# Editing a minibinder against a Diabrotica fatty acid-binding protein

The surface covered by this binder was a patch of beta strands and adjoining loops, mixing charged and nonpolar side chains, on the liver-like fatty acid-binding protein of Diabrotica. A 90-residue minibinder lay across it using its first and third helices. All structures and binding outcomes here were computed, not measured.

Target sequence: MIPSGSYTVSDKGTFQDYLKAIGYSGDVVIFTLDVIHDGDRFTINEKHGDRVKSTTFTVGEEFDEIIMGKPVPSMASIDNDTLTIKNGDTTKTFTVTPTGLEILYKTQNASGTLIFKKD

Starting binder: SEEEVEKELNKIYNEIMALVVKYVGKPEEAKEADKKAISVLKRLLKVIDKGEKEIAEEIANLAAYLAKKMPMSDEAKDLLDEAKEALEKQ

Modelled complex:
Amino acid sequence: MIPSGSYTVSDKGTFQDYLKAIGYSGDVVIFTLDVIHDGDRFTINEKHGDRVKSTTFTVGEEFDEIIMGKPVPSMASIDNDTLTIKNGDTTKTFTVTPTGLEILYKTQNASGTLIFKKD
Amino acid sequence: SEEEVEKELNKIYNEIMALVVKYVGKPEEAKEADKKAISVLKRLLKVIDKGEKEIAEEIANLAAYLAKKMPMSDEAKDLLDEAKEALEKQ
């Protein structure tokens, strides 16, 4: 299970290549995730400077995640302490690492990782 | 100043996001959600032409999402339409 806590991007991994492959040309920006959960109910706060994007969901229940200001129908699942969120045709897989967590972003045609250190 | 406008837009973003998180899925609280959304939209309109378009568009999209998921008053809907029109002129 992903420990509740704060995680900050520590290595851009292959995420820049992923963004380029899906048509985005911007640089990867350092941000922080607050992961908060009680059982299968999660709140994940993405902190980009002074703005906070918040997503609350229950594993197994459909929810909307705000992506670039727009709601995307989404579903979360847990398998062996790994959290996967499907956002339409894209998935994000959260895996615990010795120093924090890693997110694997994946579409039909591309994938990339972003690496976080636990604060 | 431009810095003060951007700080206000960041605050407005956080407030509308909090409304979405708190009130979506709670139809019994629609009247309170509407009142708070009206307040947020009025603040947005005061600064909408002065700040970054992208942030203001995200705020308006979040307000539209709230309005889609919650019963909203005609006043809230009119303010949202006004914000969308102002953004289209930019």

On the binder's first helix, Asn10 and Tyr13 met target Arg51, Asn14 hydrogen-bonded to the target backbone, and Met17 and Val21 rested against target Ser54. On the third, Ile55 also met Arg51, Leu62 and Tyr65 covered target Ile66, and Lys69 formed a salt bridge with target Asp64.

Every edit was to the binder. Each candidate was built from and compared with the template, meaning the best design up to that point.

## Methionine 17 to serine, asparagine 61 to glutamine, tyrosine 65 to leucine

Judged against the template, this candidate's predicted hold was far looser. Met17 had lain against target Lys53, Ser54 and Ile66, Asn61 against Gly69, and Tyr65 against Asp64, Ile66 and Pro71. No reliable complex emerged, but shrinking two side chains around Ile66 plausibly removed much of the nonpolar packing.

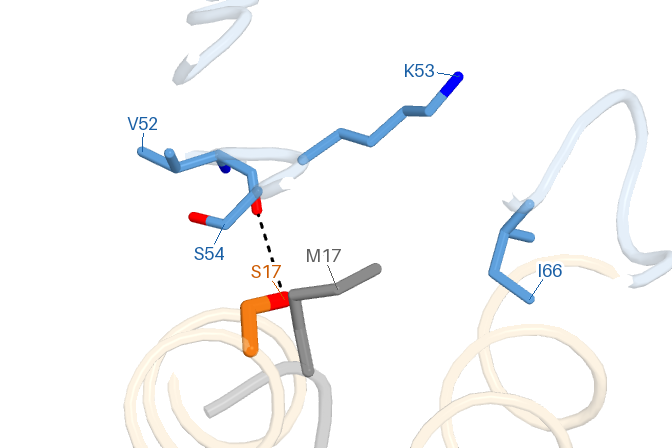
Methionine 17 to serine near target Lys53, Ser54 and Ile66, with the old side chain gray, the new one orange and target residues blue. In every panel, a dashed line is a polar contact in that particular model; a bond that most other predictions lack is treated as absent in the text.

## Asparagine 10 to tyrosine, asparagine 14 to isoleucine, tyrosine 65 to phenylalanine

These edits within the binding region were predicted to disfavor binding heavily, leaving the binder's placement uncertain. Each removed a hydrogen-bonding group: Asn10 had bonded to target Arg51, Asn14 to the backbone of Asp50 and Val52, and Tyr65 to Asp64. Isoleucine may have left those backbone groups covered but without a partner.

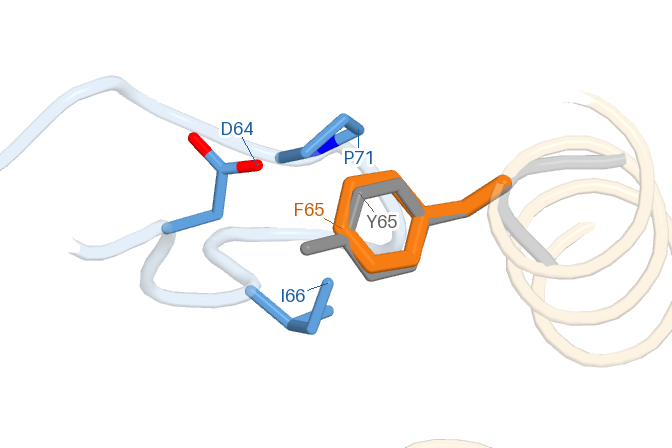
Tyrosine 65 to phenylalanine, overlaid on the template's pose beside target Asp64, Ile66 and Pro71.

## Asparagine 10 to glutamine, glutamate 58 to tyrosine, asparagine 61 to threonine

From what the model said, this trio likely diminished binding greatly, and it gave no trustworthy arrangement. Glutamine kept the amide that had met target Arg51 but carried it farther out. Binder residues 58 and 61 had both touched target Gly69, where a ring or a branched side chain may have fitted poorly.

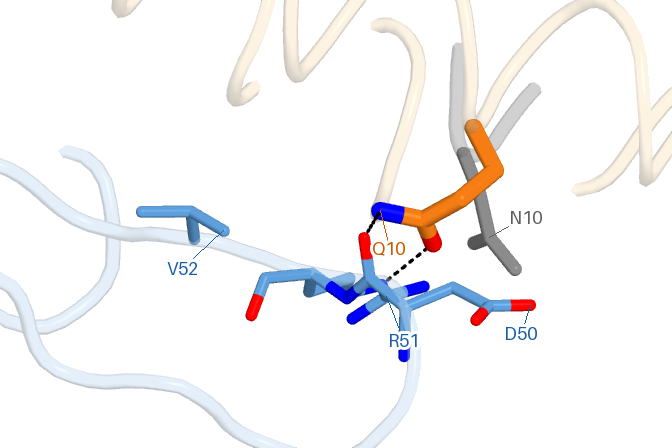
Asparagine 10 to glutamine beside target Asp50, Arg51 and Val52.

## Glutamate 2 to proline, asparagine 10 to aspartate, methionine 17 to phenylalanine

Relative to the template, these edits made the predicted interaction stronger, and all three were carried forward. Asp10 formed a salt bridge with target Arg51, although it sat near the like charge of Asp50. Phe17 kept methionine's contacts with target Lys53, Ser54 and Ile66, perhaps filling that space better with its rigid ring. Position 2 made no lasting contact before or after.

The third helix's contacts shifted too. Asn61 gained a hydrogen bond to the backbone of target Met68, and Leu62 gained packing and a backbone-to-backbone hydrogen bond with Gly69. Meanwhile, binder Glu58 lost Gly69, and Tyr65 lost Asp64. No single edit could be credited.

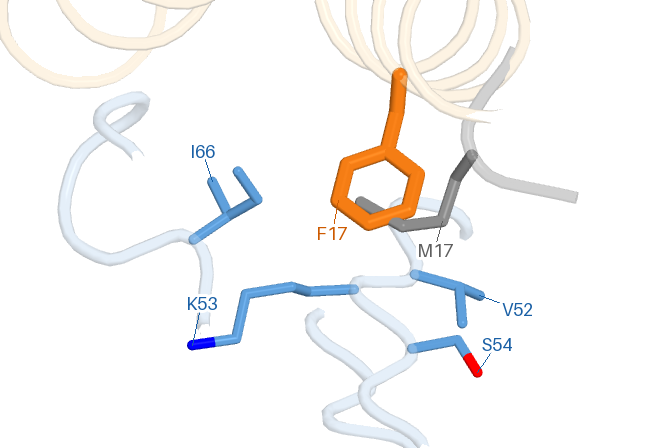
Methionine 17 to phenylalanine beside target Lys53, Ser54 and Ile66.

## Aspartate 10 to serine, phenylalanine 17 to tyrosine, glutamate 58 to arginine

This mutant was expected to bind far less avidly than the new template, and could not be placed reliably. Serine gave up the salt bridge to target Arg51, tyrosine added a hydroxyl to the ring beside nonpolar Ile66, and arginine reversed the charge next to target Met68. Any of these could have hurt.

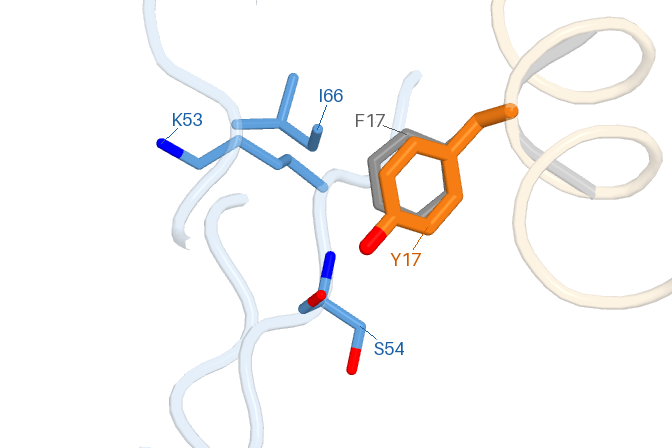
Phenylalanine 17 to tyrosine, overlaid on the template's pose near target Lys53, Ser54 and Ile66.

## Asparagine 14 to serine, glutamate 54 to threonine

The candidate's modelled grip was much looser than before, with no dependable bound structure. Asn14 had bridged the backbone of target Asp50 and Val52, while Glu54 had touched target Tyr24 and hydrogen-bonded to Ser25. Both replacements were polar but may have been too short to reach those partners.

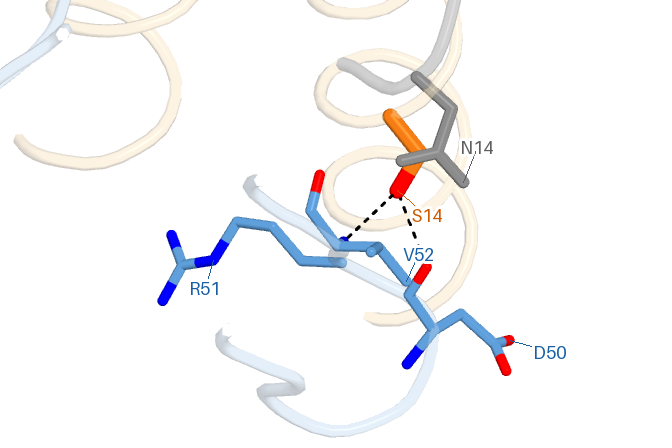
Asparagine 14 to serine beside target Asp50, Arg51 and Val52.

## Isoleucine 55 to histidine, leucine 62 to histidine, tyrosine 65 to leucine

Against the template, the computed hold was far looser. Ile55 had leaned on target Arg51, Leu62 on Ile66 and Gly69, and Tyr65 on Ile66 and Pro71. The new contacts were unresolved, but polar histidines probably made poor substitutes for aliphatic packing, and leucine offered Pro71 no aromatic face.

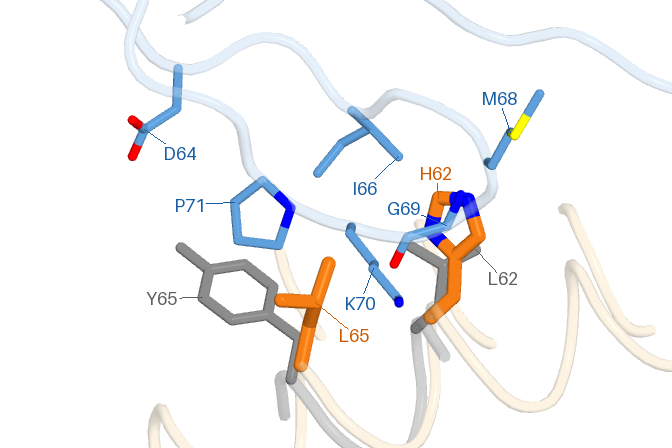
Leucine 62 to histidine and tyrosine 65 to leucine, overlaid on the template's pose near target Ile66, Gly69 and Pro71.

## Tyrosine 13 to asparagine, asparagine 14 to tyrosine, glutamate 58 to valine

These interface edits strongly disfavored predicted binding and yielded no convincing complex. Swapping the neighboring residues took a ring away from target Arg51 and put one where a small amide had bonded to the target backbone. Valine may also have fallen short of target Met68.

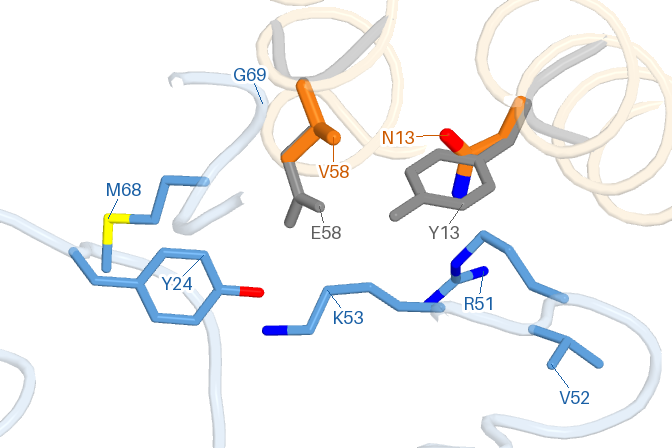
Glutamate 58 to valine and tyrosine 13 to asparagine, overlaid on the template's pose near target Arg51 and Met68.

## Glutamate 54 to proline, glutamate 58 to phenylalanine

According to the model, this pair likely diminished binding sharply. The glutamates had rested against target loop residues Tyr24 and Met68, respectively. With no credible new geometry, the cause stayed uncertain: proline could not supply the side-chain hydrogen bond to target Ser25, and phenylalanine may have crowded Met68.

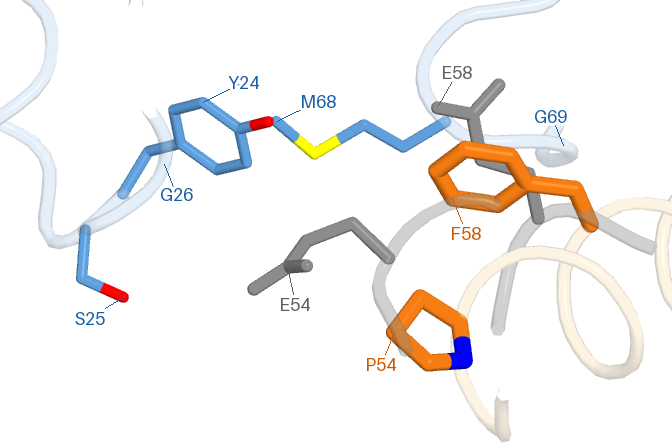
Glutamate 58 to phenylalanine and glutamate 54 to proline near target Tyr24, Ser25 and Met68.

## Aspartate 10 to glutamate, glutamate 54 to phenylalanine, tyrosine 65 to tryptophan

Compared with the template, these larger side chains made the modelled interaction much weaker and its geometry unclear. Glutamate kept the negative charge near target Arg51, but its length may have spoiled the salt bridge. The bulkier residues facing target Tyr24, Ile66 and Pro71 were equally plausible causes.

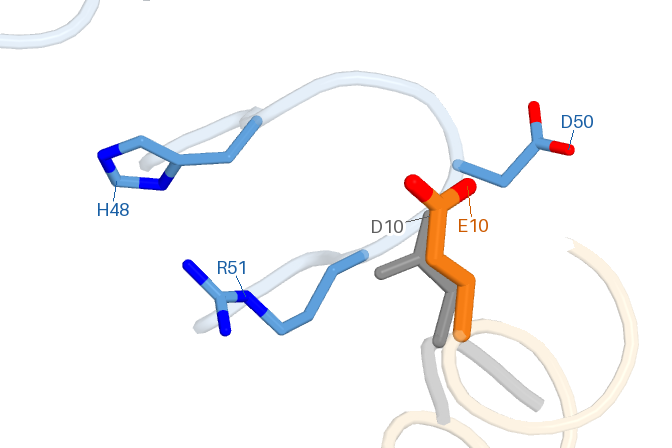
Aspartate 10 to glutamate beside target His48, Asp50 and Arg51.

## Isoleucine 55 to valine, lysine 68 to arginine

This mutant was predicted to bind more avidly, and it became the template. Val55, one carbon smaller, still sat against target Arg51. Binder Arg68 just grazed target Pro71, where lysine had made no lasting contact, and binder Asp10 gained packing against Asp50. Valine may have allowed closer seating, but these small contact changes did not clearly explain the gain.

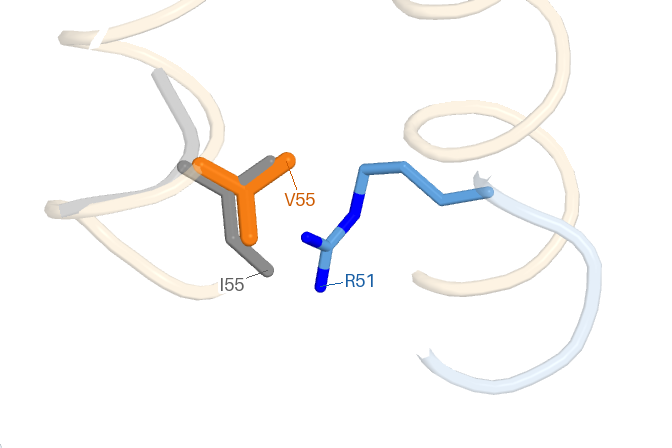
Isoleucine 55 to valine beside target Arg51.

## Alanine 18 to serine, glutamate 28 to lysine

The predicted grip was about as tight as before, so neither edit was kept. Position 18 in the first helix and position 28 in a loop had no persistent target contact in either form, which probably explained their tolerance. Binder Glu54 picked up a hydrogen bond to target Ser25, absent from the latest template, without evident benefit.

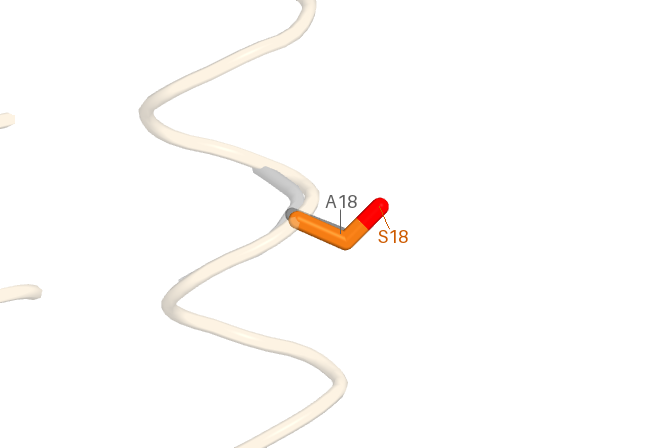
Alanine 18 to serine, with no target residue near enough to draw.

## Aspartate 10 to asparagine, valine 24 to isoleucine, glutamate 54 to asparagine

Judged against the template, this candidate's computed hold was firmer, and its edits were carried forward. Restoring Asn10 traded the salt bridge with target Arg51 for a hydrogen bond and removed the like charge beside Asp50. Asn54 kept the packing against target Tyr24 and added a hydrogen bond to it. Binder loop position 24 remained without a steady contact.

Relief of repulsion and the new bond were both reasonable explanations. The result also suggested that the earlier salt bridge had been dispensable.

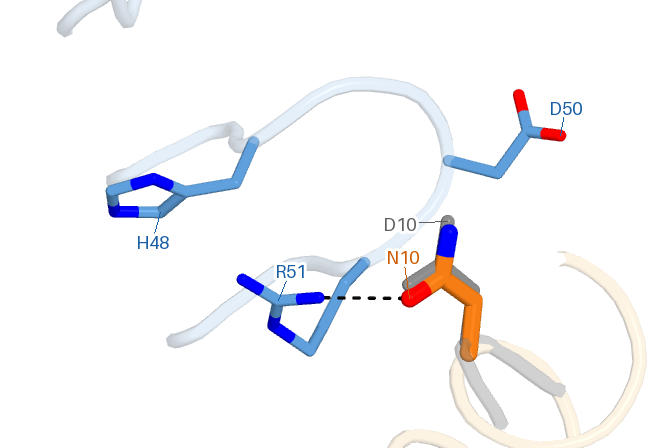
Aspartate 10 to asparagine beside target His48, Asp50 and Arg51.

## Tyrosine 13 to phenylalanine, asparagine 14 to histidine, leucine 62 to asparagine

Together, these binding-region edits heavily disfavored predicted binding, leaving no settled placement. Phenylalanine preserved the ring that had met target Arg51, so the other edits looked more suspect. Histidine may not have matched asparagine's bonds to the target backbone, and Asn62 put a polar group where leucine had covered target Ile66.

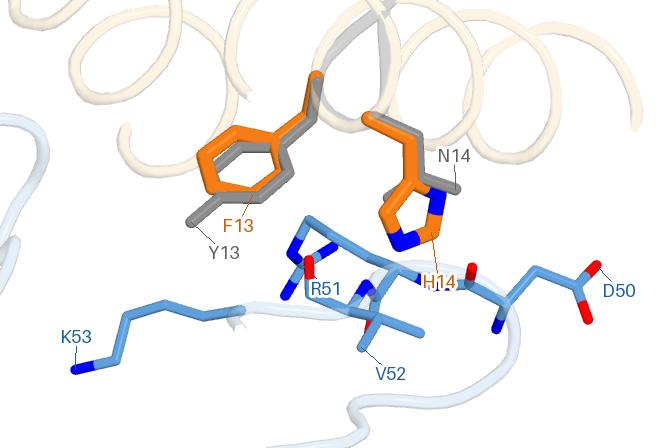
Tyrosine 13 to phenylalanine and asparagine 14 to histidine, overlaid on the template's pose near target Asp50, Arg51 and Val52.

## Phenylalanine 17 to tryptophan, leucine 62 to isoleucine, tyrosine 65 to glutamate

By the model's account, these edits likely diminished binding severely. All three original side chains had converged on target Ile66. No reliable structure showed what followed, but a larger ring, a shifted branch point and a new charge plausibly disrupted that nonpolar cluster.

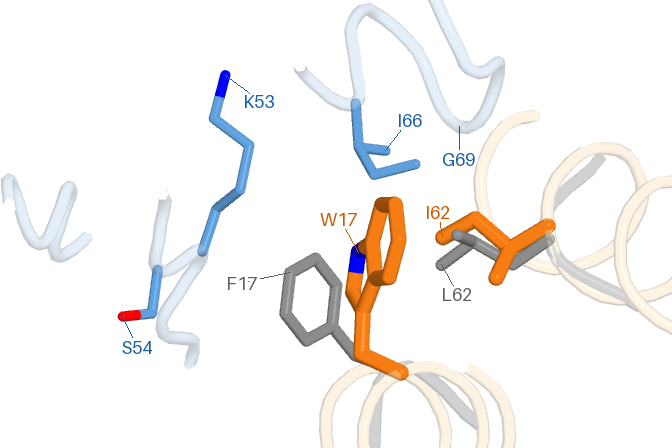
Phenylalanine 17 to tryptophan and leucine 62 to isoleucine, overlaid on the template's pose near target Lys53, Ser54, Ile66 and Gly69.

## Asparagine 14 to leucine, glutamate 58 to valine, arginine 68 to serine

Relative to the template, this set made the predicted interaction far weaker, and the binder's position became doubtful. Leucine resembled asparagine in size, but its side chain could not bond to the backbone of target Asp50 and Val52. Shortening Glu58 beside target Met68 may have contributed, while binder Arg68 had only a glancing contact with Pro71 to lose.

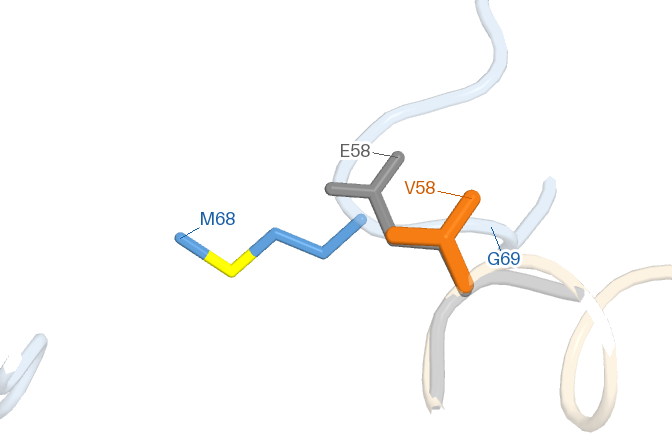
Glutamate 58 to valine, overlaid on the template's pose beside target Met68 and Gly69.

## Valine 55 to tryptophan, tyrosine 65 to tryptophan

The double tryptophan mutant was expected to bind far less avidly than the template. Trp55 still met target Arg51 and also reached His48, while Trp65 kept tyrosine's contacts with Ile66 and Pro71. The contacts therefore did not explain the loss, although the added bulk may have strained the fit.

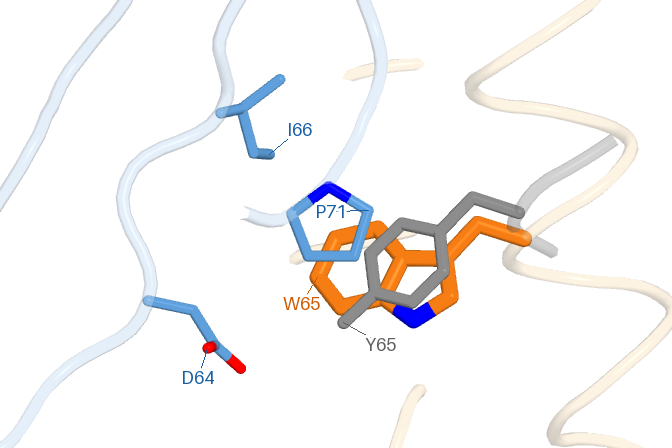
Tyrosine 65 to tryptophan beside target Asp64, Ile66 and Pro71.

## The resulting design and the target's preferences

The best design was the candidate that restored Asn10 and introduced Ile24 and Asn54, while inheriting Pro2, Phe17, Val55 and Arg68. Its predicted binding was far better than the starting binder's, and its interface was modelled with confidence.

Final binder: SPEEVEKELNKIYNEIFALVVKYIGKPEEAKEADKKAISVLKRLLKVIDKGEKNVAEEIANLAAYLARKMPMSDEAKDLLDEAKEALEKQ

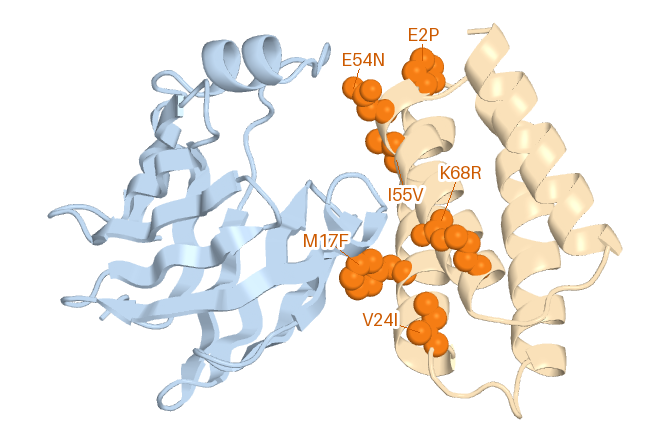
The final complex, with the target pale blue, the binder pale orange and side chains that differ from the start as orange spheres.

Because edits always came in groups, preferences at single positions remained inferences. Around target Asp50 and Arg51, the predictions favored a neutral amide at binder position 10, tyrosine at 13 and a compact aliphatic residue at 55. They also favored keeping Asn14 bonded to the target backbone, since every candidate that replaced it fared far worse.

Around target Ile66, the predictions favored a nonpolar cluster of binder Phe17, Leu62 and Tyr65, with the tyrosine also covering Pro71. Along the target's loops, they favored binder Asn54 bonding to Tyr24, Glu58 resting on Met68 and Asn61 bonding to the Met68 backbone. They argued against combinations that shrank the cluster or made it more polar, removed the amide at 14, or put tryptophan at 17, 55 or 65.